# Side-chain swaps in a nanobody designed against a nucleotidyltransferase domain-containing protein

The target is a nucleotidyltransferase domain-containing protein from Candidatus Rokubacteria bacterium.

Target sequence: MSLSAPATTRARALERVREIIFQVLDDRDVRVYLFGSSVTGRVRRSSDIDVAIDPLHVHTFPSALLAELRERLEESEVPYDVDIVDLSVASPEIRARIEREGLLWRG

Starting nanobody, numbered sequentially along the chain: EVQLLESGGGLVQPGGSLRLSCAASGRPLYLFPMGWFRQAPGKGREFVATISLSGDTTYYGDSVKGRFTISRDNSKNTAYLQMNSLRAEDTAVYYCAALHYLDDYYYDPKRYNYWGQGTQVTVSS

Modelled complex:
């Protein structure tokens, strides 16, 4: 039996969300950020998990892929709502805030 | 930005034990997989151990397996390295490090995004 930090529901949820996102996105050139309360440390038990995606070499993220991502996250055992923000259609202010405050998971 | 600060280093006799701590500030530690590396004089940084966000997955360098244990307490924003059965070749500056996500290259120091300042461990008679 290995020594480990106490198990935390939120840390496991973050790992699972990241796994799902990376599986769906595969090798695509897509930047992924965690943002919102998850990165500020102001997490309450019911806080959402907020993820932003940014397709680096196309004008918009494919709608079918975005729908698949949301479906996989809805069907997962993750006990938090996961919100996906598509930066390719976000306002410049929202993009700038996420780029400034977010934690880059991939890109 | 997460800031990392190691503590717990010192002088110890062969066969002894030390526990290193890595305190994080700036961002919550549970956002980051964590690792420990060490650097002896004249050598590069050697992988020691890494641990996933939840603590469910750990990896160790071959030279420390069975003697060292990495752990984390996300509620205290701290990671640990328990070092038992210390040997002279364990003498080094030990660094804690964090990365954005854990992949197959967990042993490569270039994959780690944030580094502490290091703490000296000296094992001698």
């Amino acid at each position: 039996m290995s020594l480990s930090a106490p198990a935390t529901t939120r840390a496991r949820a973050l790992e699972r969300v990241r796994e799902i996102i990376f599986q769906v996105l595969d090798d695509r050139d897509v930047r992924v950020y965690l943002f919102g309360s998850s990165v500020t440390g102001r997490v309450r038990r019911s806080s959402d998990i907020d993820v932003a995606i940014d397709p680096l070499h196309v004008h918009t993220f494919p709608s079918a892929l975005l729908a698949e991502l949301r479906e996989r996250l809805e069907e997962s055992e993750v006990p938090y709502d996961v919100d996906i923000v598509d930066l390719s259609v976000a306002s410049p202010e929202i993009r700038a805030r996420i780029e400034r405050e977010g934690l880059l998971w991939r890109g | 930005e997460v800031q990392l600060l190691e503590s717990g280093g010192g002088l110890v006799q062969p066969g002894g034990s030390l526990r290193l701590s890595c305190a994080a500030s700036g961002r919550p530690l549970y956002l980051f997989p964590m690792g420990w590396f060490r650097q002896a004089p004249g050598k590069g940084r050697e992988f020691v151990a890494t641990i996933s966000l939840s603590g469910d997955t750990t990896y160790y360098g071959d030279s420390v397996k069975g003697r060292f244990t990495i752990s984390r307490d996300n509620s205290k924003n701290t990671a640990y390295l328990q070092m038992n059965s210390l040997r002279a070749e364990d003498t080094a500056v030990y660094y804690c490090a964090a990365l954005h996500y854990l992949d197959d290259y967990y042993y490569d120091p270039k994959r780690y995004n944030y580094w502490g300042q290091g703490t000296q461990v000296t094992v001698s008679s």

All structures and outcomes described here are computational predictions, and none has been measured.

## 1. P28->R

The swap P28->R in the binder's CDR1 is predicted to impair binding severely. The proline rests against G41 in a target loop, whereas the mutant has no reliable pose. A compact, rigid ring probably suits this close approach better than a long, charged side chain, and may also hold CDR1 in shape.

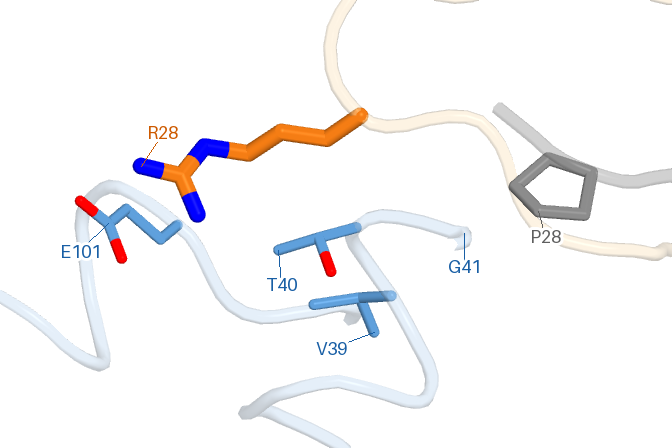
P28->R overlaid on the parent's pose near target V39, T40 and G41, with the old side chain gray, the new one orange and target residues blue. These views use one predicted model apiece and draw its polar contacts as dashes; the discussion ignores those that don't recur across predictions.

## 2. L53->M

With L53->M in CDR2, the modelled interface improves. Like leucine, methionine lies against target E15 and hydrogen-bonds to it through the backbone, but it also reaches L14. Binder Y30 meanwhile gains contacts with A7 and A11. The flexible, unbranched side chain may let both loops settle more closely onto this target helix. This mutant becomes the parent sequence.

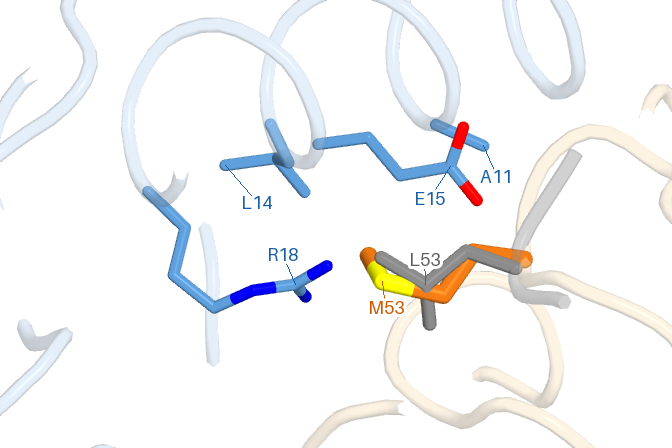
L53->M beside target A11, L14, E15 and R18.

## 3. Y30->H, L31->F, F32->L and S52->R

Combining Y30->H, L31->F and F32->L in CDR1 with S52->R in CDR2 leaves the mutant far behind in the prediction. In the parent, Y30 covers target A7, R10, A11 and L14, L31 meets S38 and V39, F32 meets L103, and S52 grazes E15. No dependable pose remains. Reshaping three consecutive hydrophobic residues could spoil their fit, but no single swap can be blamed.

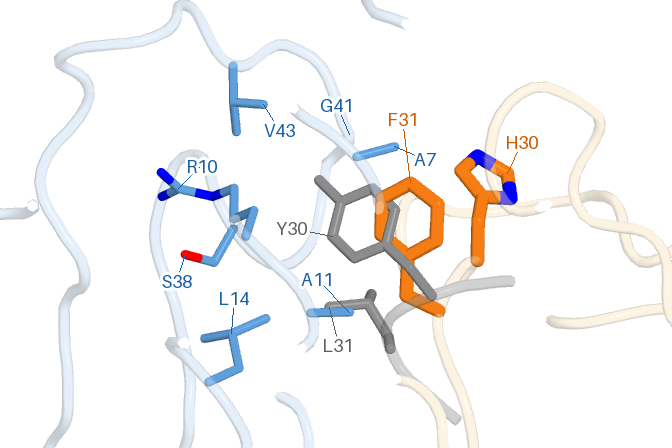
Y30->H and L31->F overlaid on the parent's pose near target A7, R10, A11, L14 and S38.

## 4. P28->T and L31->H

The modelled interface deteriorates sharply with P28->T and L31->H. The parent uses these CDR1 residues to contact target G41, S38 and V39, while the mutant cannot be placed with confidence. Both swaps make nonpolar side chains more polar, which may suit this patch poorly. The parent is retained.

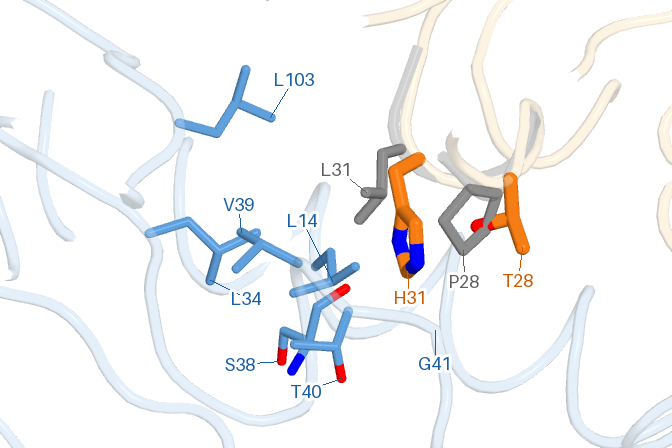
P28->T and L31->H overlaid on the parent's pose near target S38, V39 and G41.

## 5. Y30->F and H100->P

Together, Y30->F in CDR1 and H100->P in CDR3 leave predicted binding essentially unchanged. F30 keeps the tyrosine's contacts with target A7, R10, A11 and L14, suggesting that the hydroxyl is dispensable. P100 only brushes L104 and W105, giving up the histidine's packing against L103 and its hydrogen bond to the L104 backbone. Either both swaps matter little or their effects cancel, and neither is adopted here.

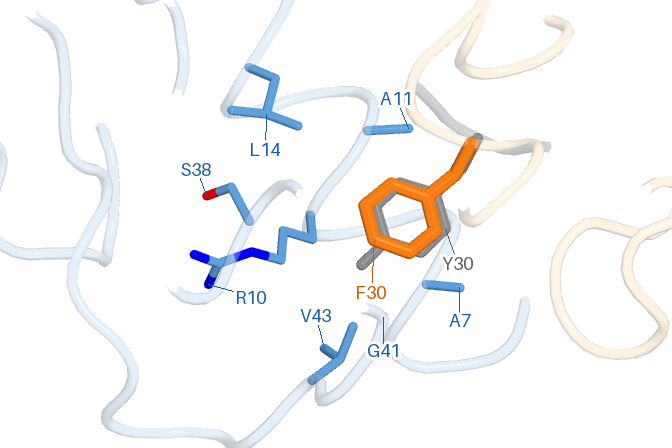
Y30->F beside target A7, R10, A11 and L14.

## 6. Y30->V

Y30->V is predicted to weaken binding. The tyrosine spans target A7, R10, A11 and L14, but valine touches only A11. Since phenylalanine preserves the wider footprint, this position appears to need the reach of an aromatic ring, beyond simple hydrophobicity. Tyrosine stays.

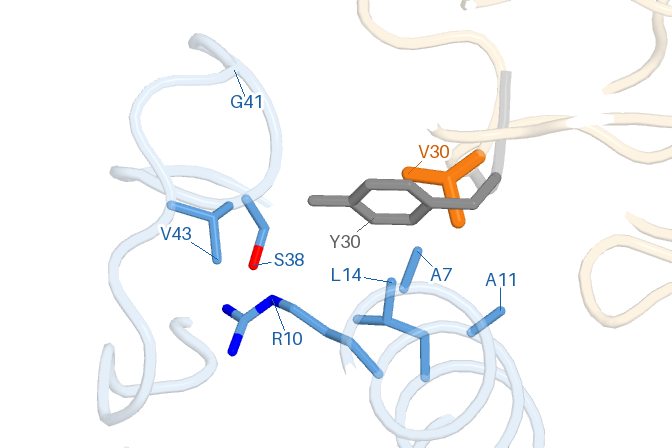
Y30->V beside target A7, R10, A11 and L14.

## 7. P28->S, L31->I, M53->F and Y101->F

The mutant carrying P28->S, L31->I, M53->F and Y101->F comes out far behind in the prediction. These swaps affect all three binder loops, including the CDR3 tyrosine that lies against target R18, F22 and W105. Without a trustworthy pose, the new contacts are unknown. Three swaps are fairly conservative, so losing P28 is a plausible cause, though it is not isolated.

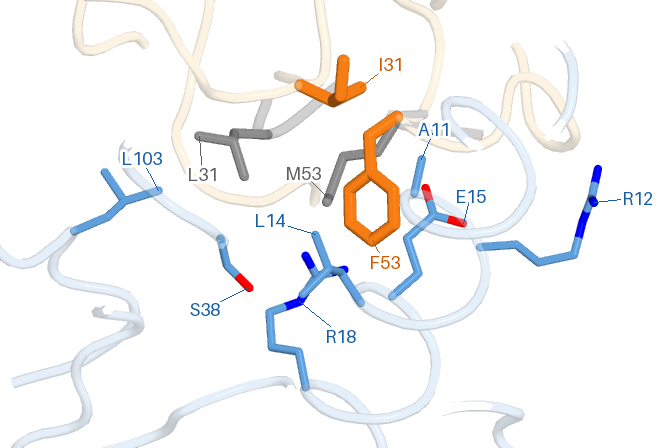
M53->F and L31->I overlaid on the parent's pose near target L14, E15, S38 and L103.

## 8. S54->R

S54->R in CDR2 makes the modelled interaction much weaker. The serine sits against target R12 and hydrogen-bonds to E15 through both its backbone and its hydroxyl. Arginine could in principle pair with E15, yet the mutant finds no convincing pose. It is probably too large for a position so close to the helix, and R12 may repel it.

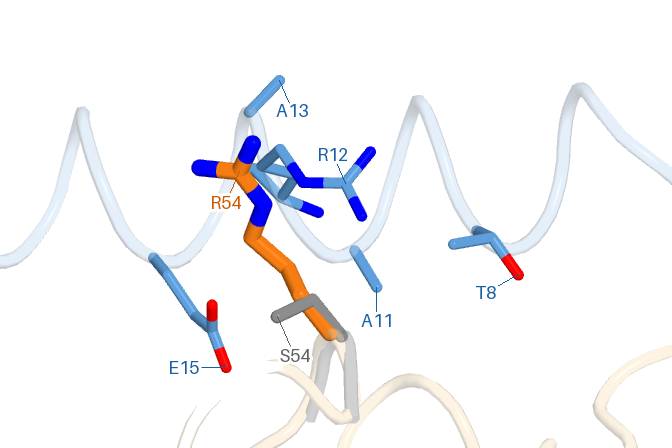
S54->R overlaid on the parent's pose near target A11, R12 and E15.

## 9. Y30->F, F32->L, S52->L and S54->E

A large loss of binding is predicted for Y30->F, F32->L, S52->L and S54->E together. The pose becomes uncertain, so no new contacts can be assigned. F30 is tolerated in mutant 5, which points toward the other swaps: they remove the ring against target L103, add bulk beside E15 and replace the serine that hydrogen-bonds to E15.

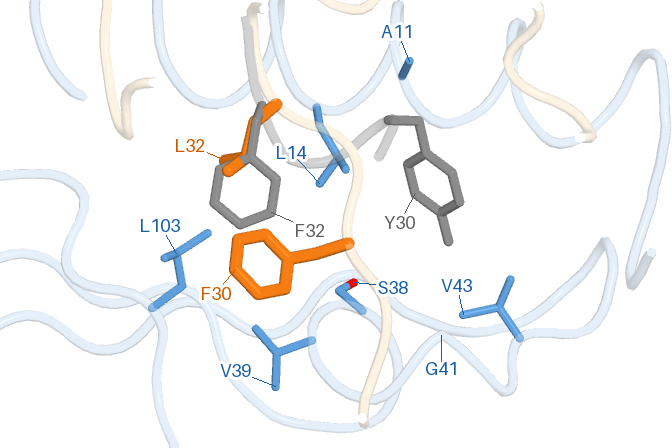
Y30->F and F32->L overlaid on the parent's pose near target A11, L14 and L103.

## 10. S54->E

On its own, S54->E also causes the modelled interface to deteriorate severely. Glutamate might complement target R12, but it puts a negative charge where the serine hydroxyl bonds to E15, and no reliable pose emerges. This swap could suffice to explain mutant 9. As both charges fare badly, the site seems to require serine's small size and short hydrogen-bonding reach.

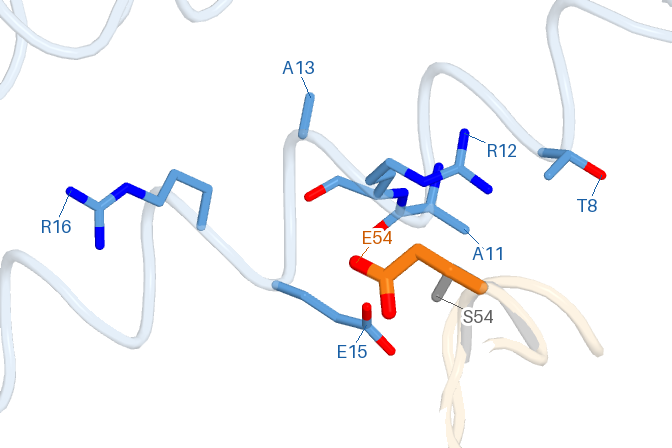
S54->E overlaid on the parent's pose near target A11, R12 and E15.

## 11. Y30->F, P33->A, M53->L and Y105->R

The combination of Y30->F, P33->A, M53->L and Y105->R comes out ahead in the prediction. F30 retains the tyrosine's contacts along the target helix. The restored L53 keeps its interactions with E15 but loses L14, while binder S54 gains a contact with A11. Binder positions 33 in CDR1 and 105 in CDR3 have no lasting target contact before or after.

These contacts do not readily explain the gain, particularly as methionine is preferred at position 53 in mutant 2. An indirect effect on loop shape is possible. All four swaps pass into the new parent sequence.

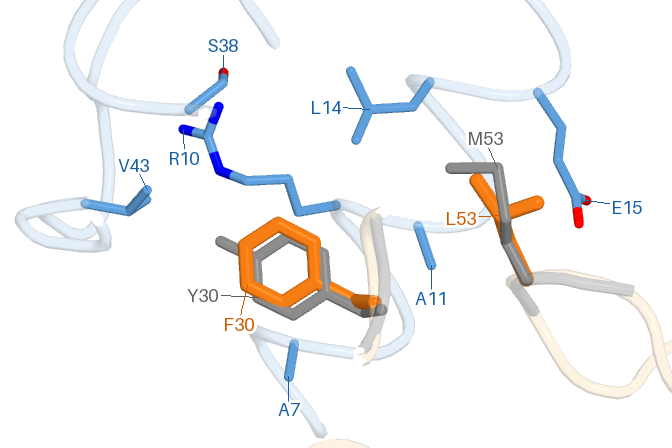
Y30->F and M53->L beside target A7, R10, A11, L14 and E15.

## 12. L31->V and H100->P

L31->V with H100->P is predicted to strengthen binding. Valine keeps the leucine's contacts with target S38 and L103 and trades V39 for the strand residue L34. P100 lies against L103, without the histidine's hydrogen bond to L104. Elsewhere, binder P28 now reaches V39 and L53 reaches A11.

The shorter side chain at position 31 may let CDR1 sit deeper, although the two swaps cannot be separated. Both are carried forward in the parent sequence.

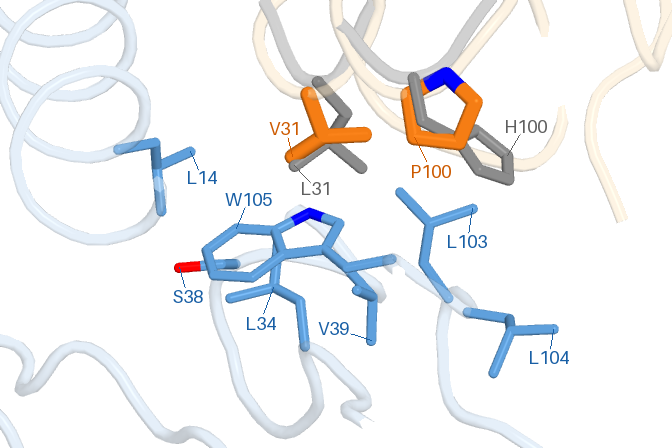
L31->V and H100->P beside target L34, S38, V39, L103 and L104.

## 13. P28->W, S52->I, S54->Y and Y101->L

The modelled interaction gets far weaker with P28->W, S52->I, S54->Y and Y101->L. Large rings replace the compact residues facing target V39 and G41 and facing A11, R12 and E15. Position 52 also grows, and the binder loses its aromatic contact with R18 and F22. Crowding is a reasonable inference, but there is no credible pose to confirm it.

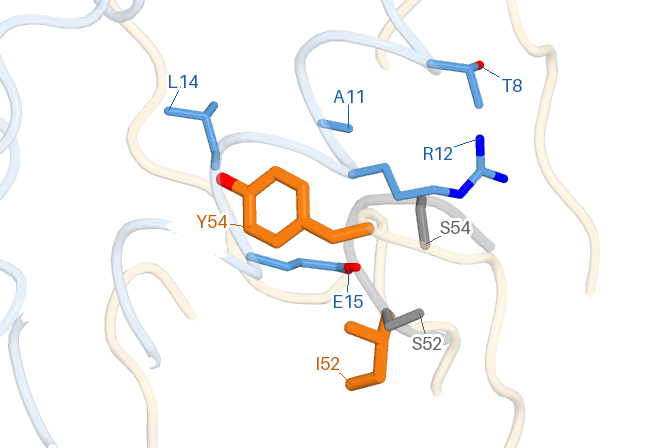
S54->Y and S52->I overlaid on the parent's pose near target A11, R12, L14 and E15.

## 14. F32->I and S54->N

Pairing F32->I with S54->N is predicted to impair binding greatly. The mutant, which has no dependable pose, lacks both the ring against target L103 and the hydroxyl bonded to E15. Asparagine can form hydrogen bonds, but even its modest extra bulk may be too much beside A11 and R12. The swap at position 32 could equally be responsible.

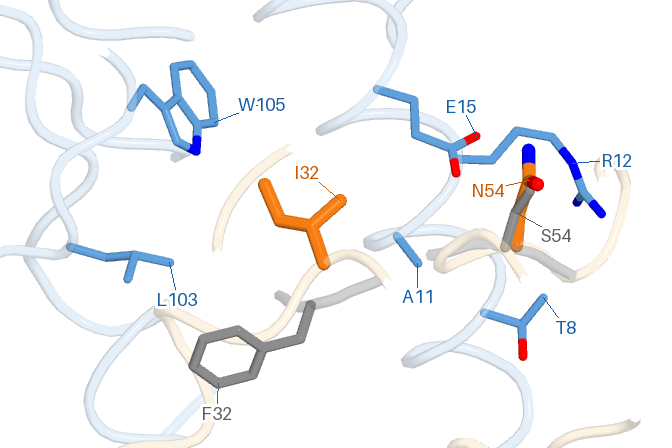
S54->N and F32->I overlaid on the parent's pose near target A11, R12, E15 and L103.

## 15. P28->L, L53->F, S54->R and Y101->F

With P28->L, L53->F, S54->R and Y101->F, the design falls far behind in the prediction. Its placement is too uncertain to show what becomes of the parent's contacts with target V39, G41, A11 and E15. S54->R is damaging by itself in an earlier parent, so this result says little about either phenylalanine.

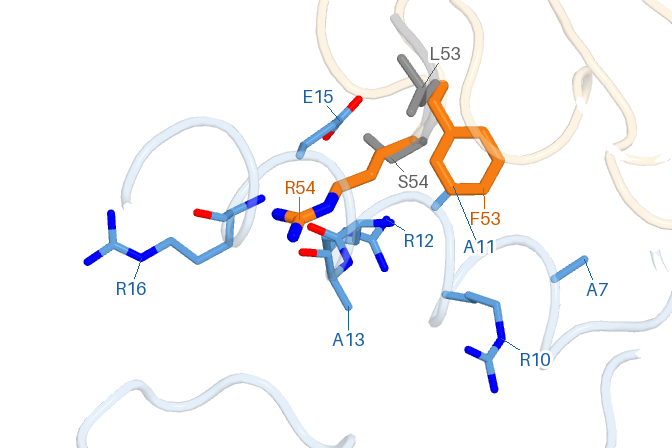
S54->R and L53->F overlaid on the parent's pose near target A11, R12 and E15.

## 16. F30->Y, V31->L, L99->R and P100->H

Introducing F30->Y, V31->L, L99->R and P100->H makes the modelled interface deteriorate markedly. Y30 loses target A7, and L31 exchanges L34 for V39. Other contacts disappear too: binder P28 with V39, L53 with A11, and framework residue N74 with A7. Position 99 in CDR3 makes no stable target contact as either residue.

H100 recovers its hydrogen bond to the L104 backbone, but this does not rescue the mutant. Close packing across CDR1 and CDR2 appears to matter more, although an indirect effect of R99 cannot be excluded.

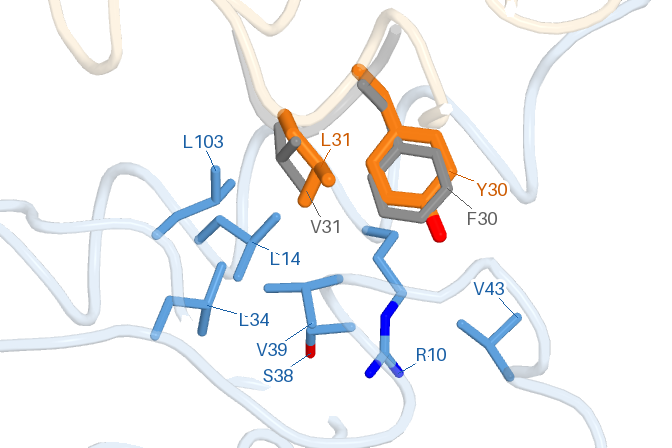
F30->Y and V31->L beside target R10, L14, L34, S38, V39 and L103.

## 17. P28->N, F30->Y, V31->L and P100->H

P28->N, F30->Y, V31->L and P100->H are together predicted to weaken binding greatly. N28 loses target V39 and scarcely reaches G41, L31 retains only S38, and binder L53 loses A11. H100 bonds to the L104 backbone but no longer lies against L103. Y30 still covers the helix and even adds A11, so the loss more likely stems from looser packing around V39, L34 and L103. The parent is kept.

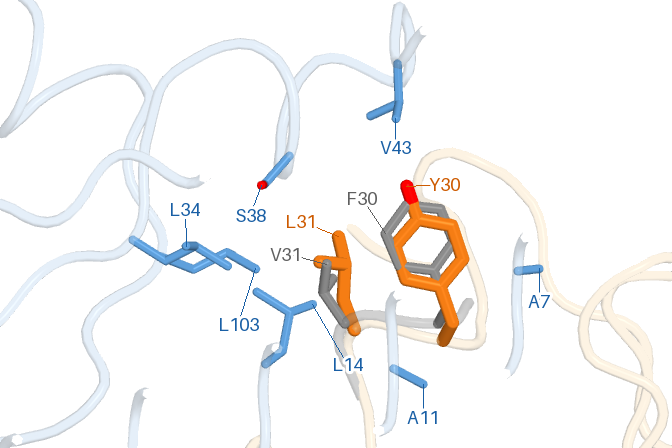
F30->Y and V31->L beside target A7, A11, L14, L34, S38 and L103.

## 18. Y114->W

Y114->W in CDR3 makes no appreciable difference to predicted binding. The tyrosine only grazes target L103, whereas the larger tryptophan rests against it, and binder Y101 regains a contact with W105. Added packing at this apparently peripheral position brings no clear benefit, and the swap is not kept.

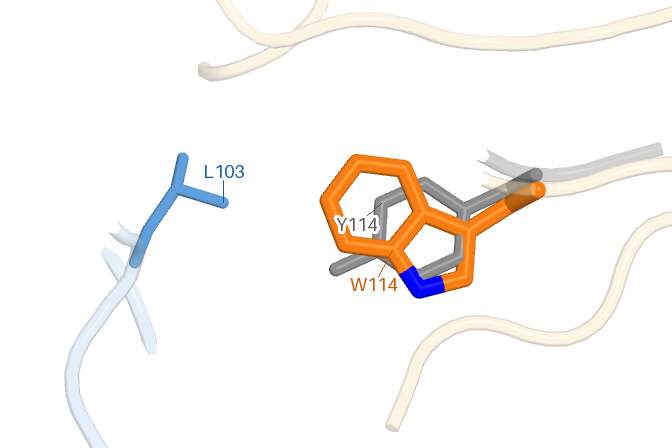
Y114->W beside target L103.

## What the predictions favor against this target

The best design is mutant 12, which carries Y30->F, L31->V, P33->A, H100->P and Y105->R relative to the start. It comes out far ahead of the starting nanobody in the prediction, and its interface is modelled with confidence.

Final sequence: EVQLLESGGGLVQPGGSLRLSCAASGRPLFVFAMGWFRQAPGKGREFVATISLSGDTTYYGDSVKGRFTISRDNSKNTAYLQMNSLRAEDTAVYYCAALPYLDDRYYDPKRYNYWGQGTQVTVSS

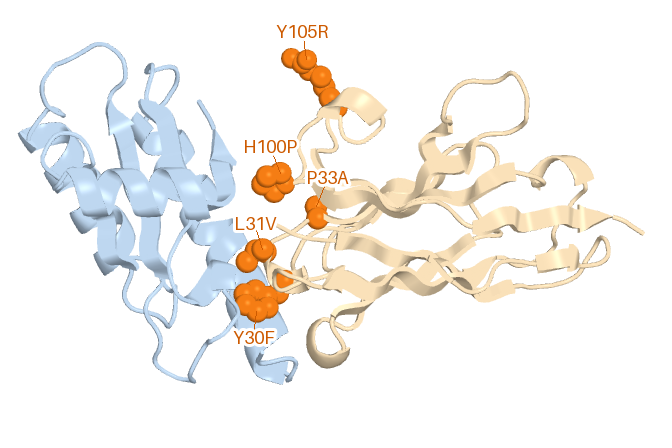
The final complex, with the target pale blue, the binder pale orange and side chains that differ from the start shown as orange spheres.

In CDR1, the predictions favor closely fitted nonpolar side chains: proline at 28 against target V39 and G41, an aromatic ring at 30 across A7, R10 and L14, and valine at 31 among L34, S38 and L103. Binder F32 and P100 also cover L103, while Y101 lies against R18 and F22. The preferences at 31, 32, 100 and 101 rest only on combined swaps.

In CDR2, they favor leucine or methionine at 53 and serine at 54, which together hydrogen-bond to target E15. Binder D56 keeps a salt bridge with R12, despite lying near the like-charged E15, and R27 in CDR1 bonds to the backbone of target E101. Neither is varied here.

The predictions argue against replacing P28, shrinking position 30 to valine, or putting a larger or charged residue at 54. Neither the hydrogen bond from H100 nor extra bulk at 114 appears necessary. Overall, they favor snug hydrophobic packing between the target's helix and strand, with a small hydrogen-bonding residue facing E15.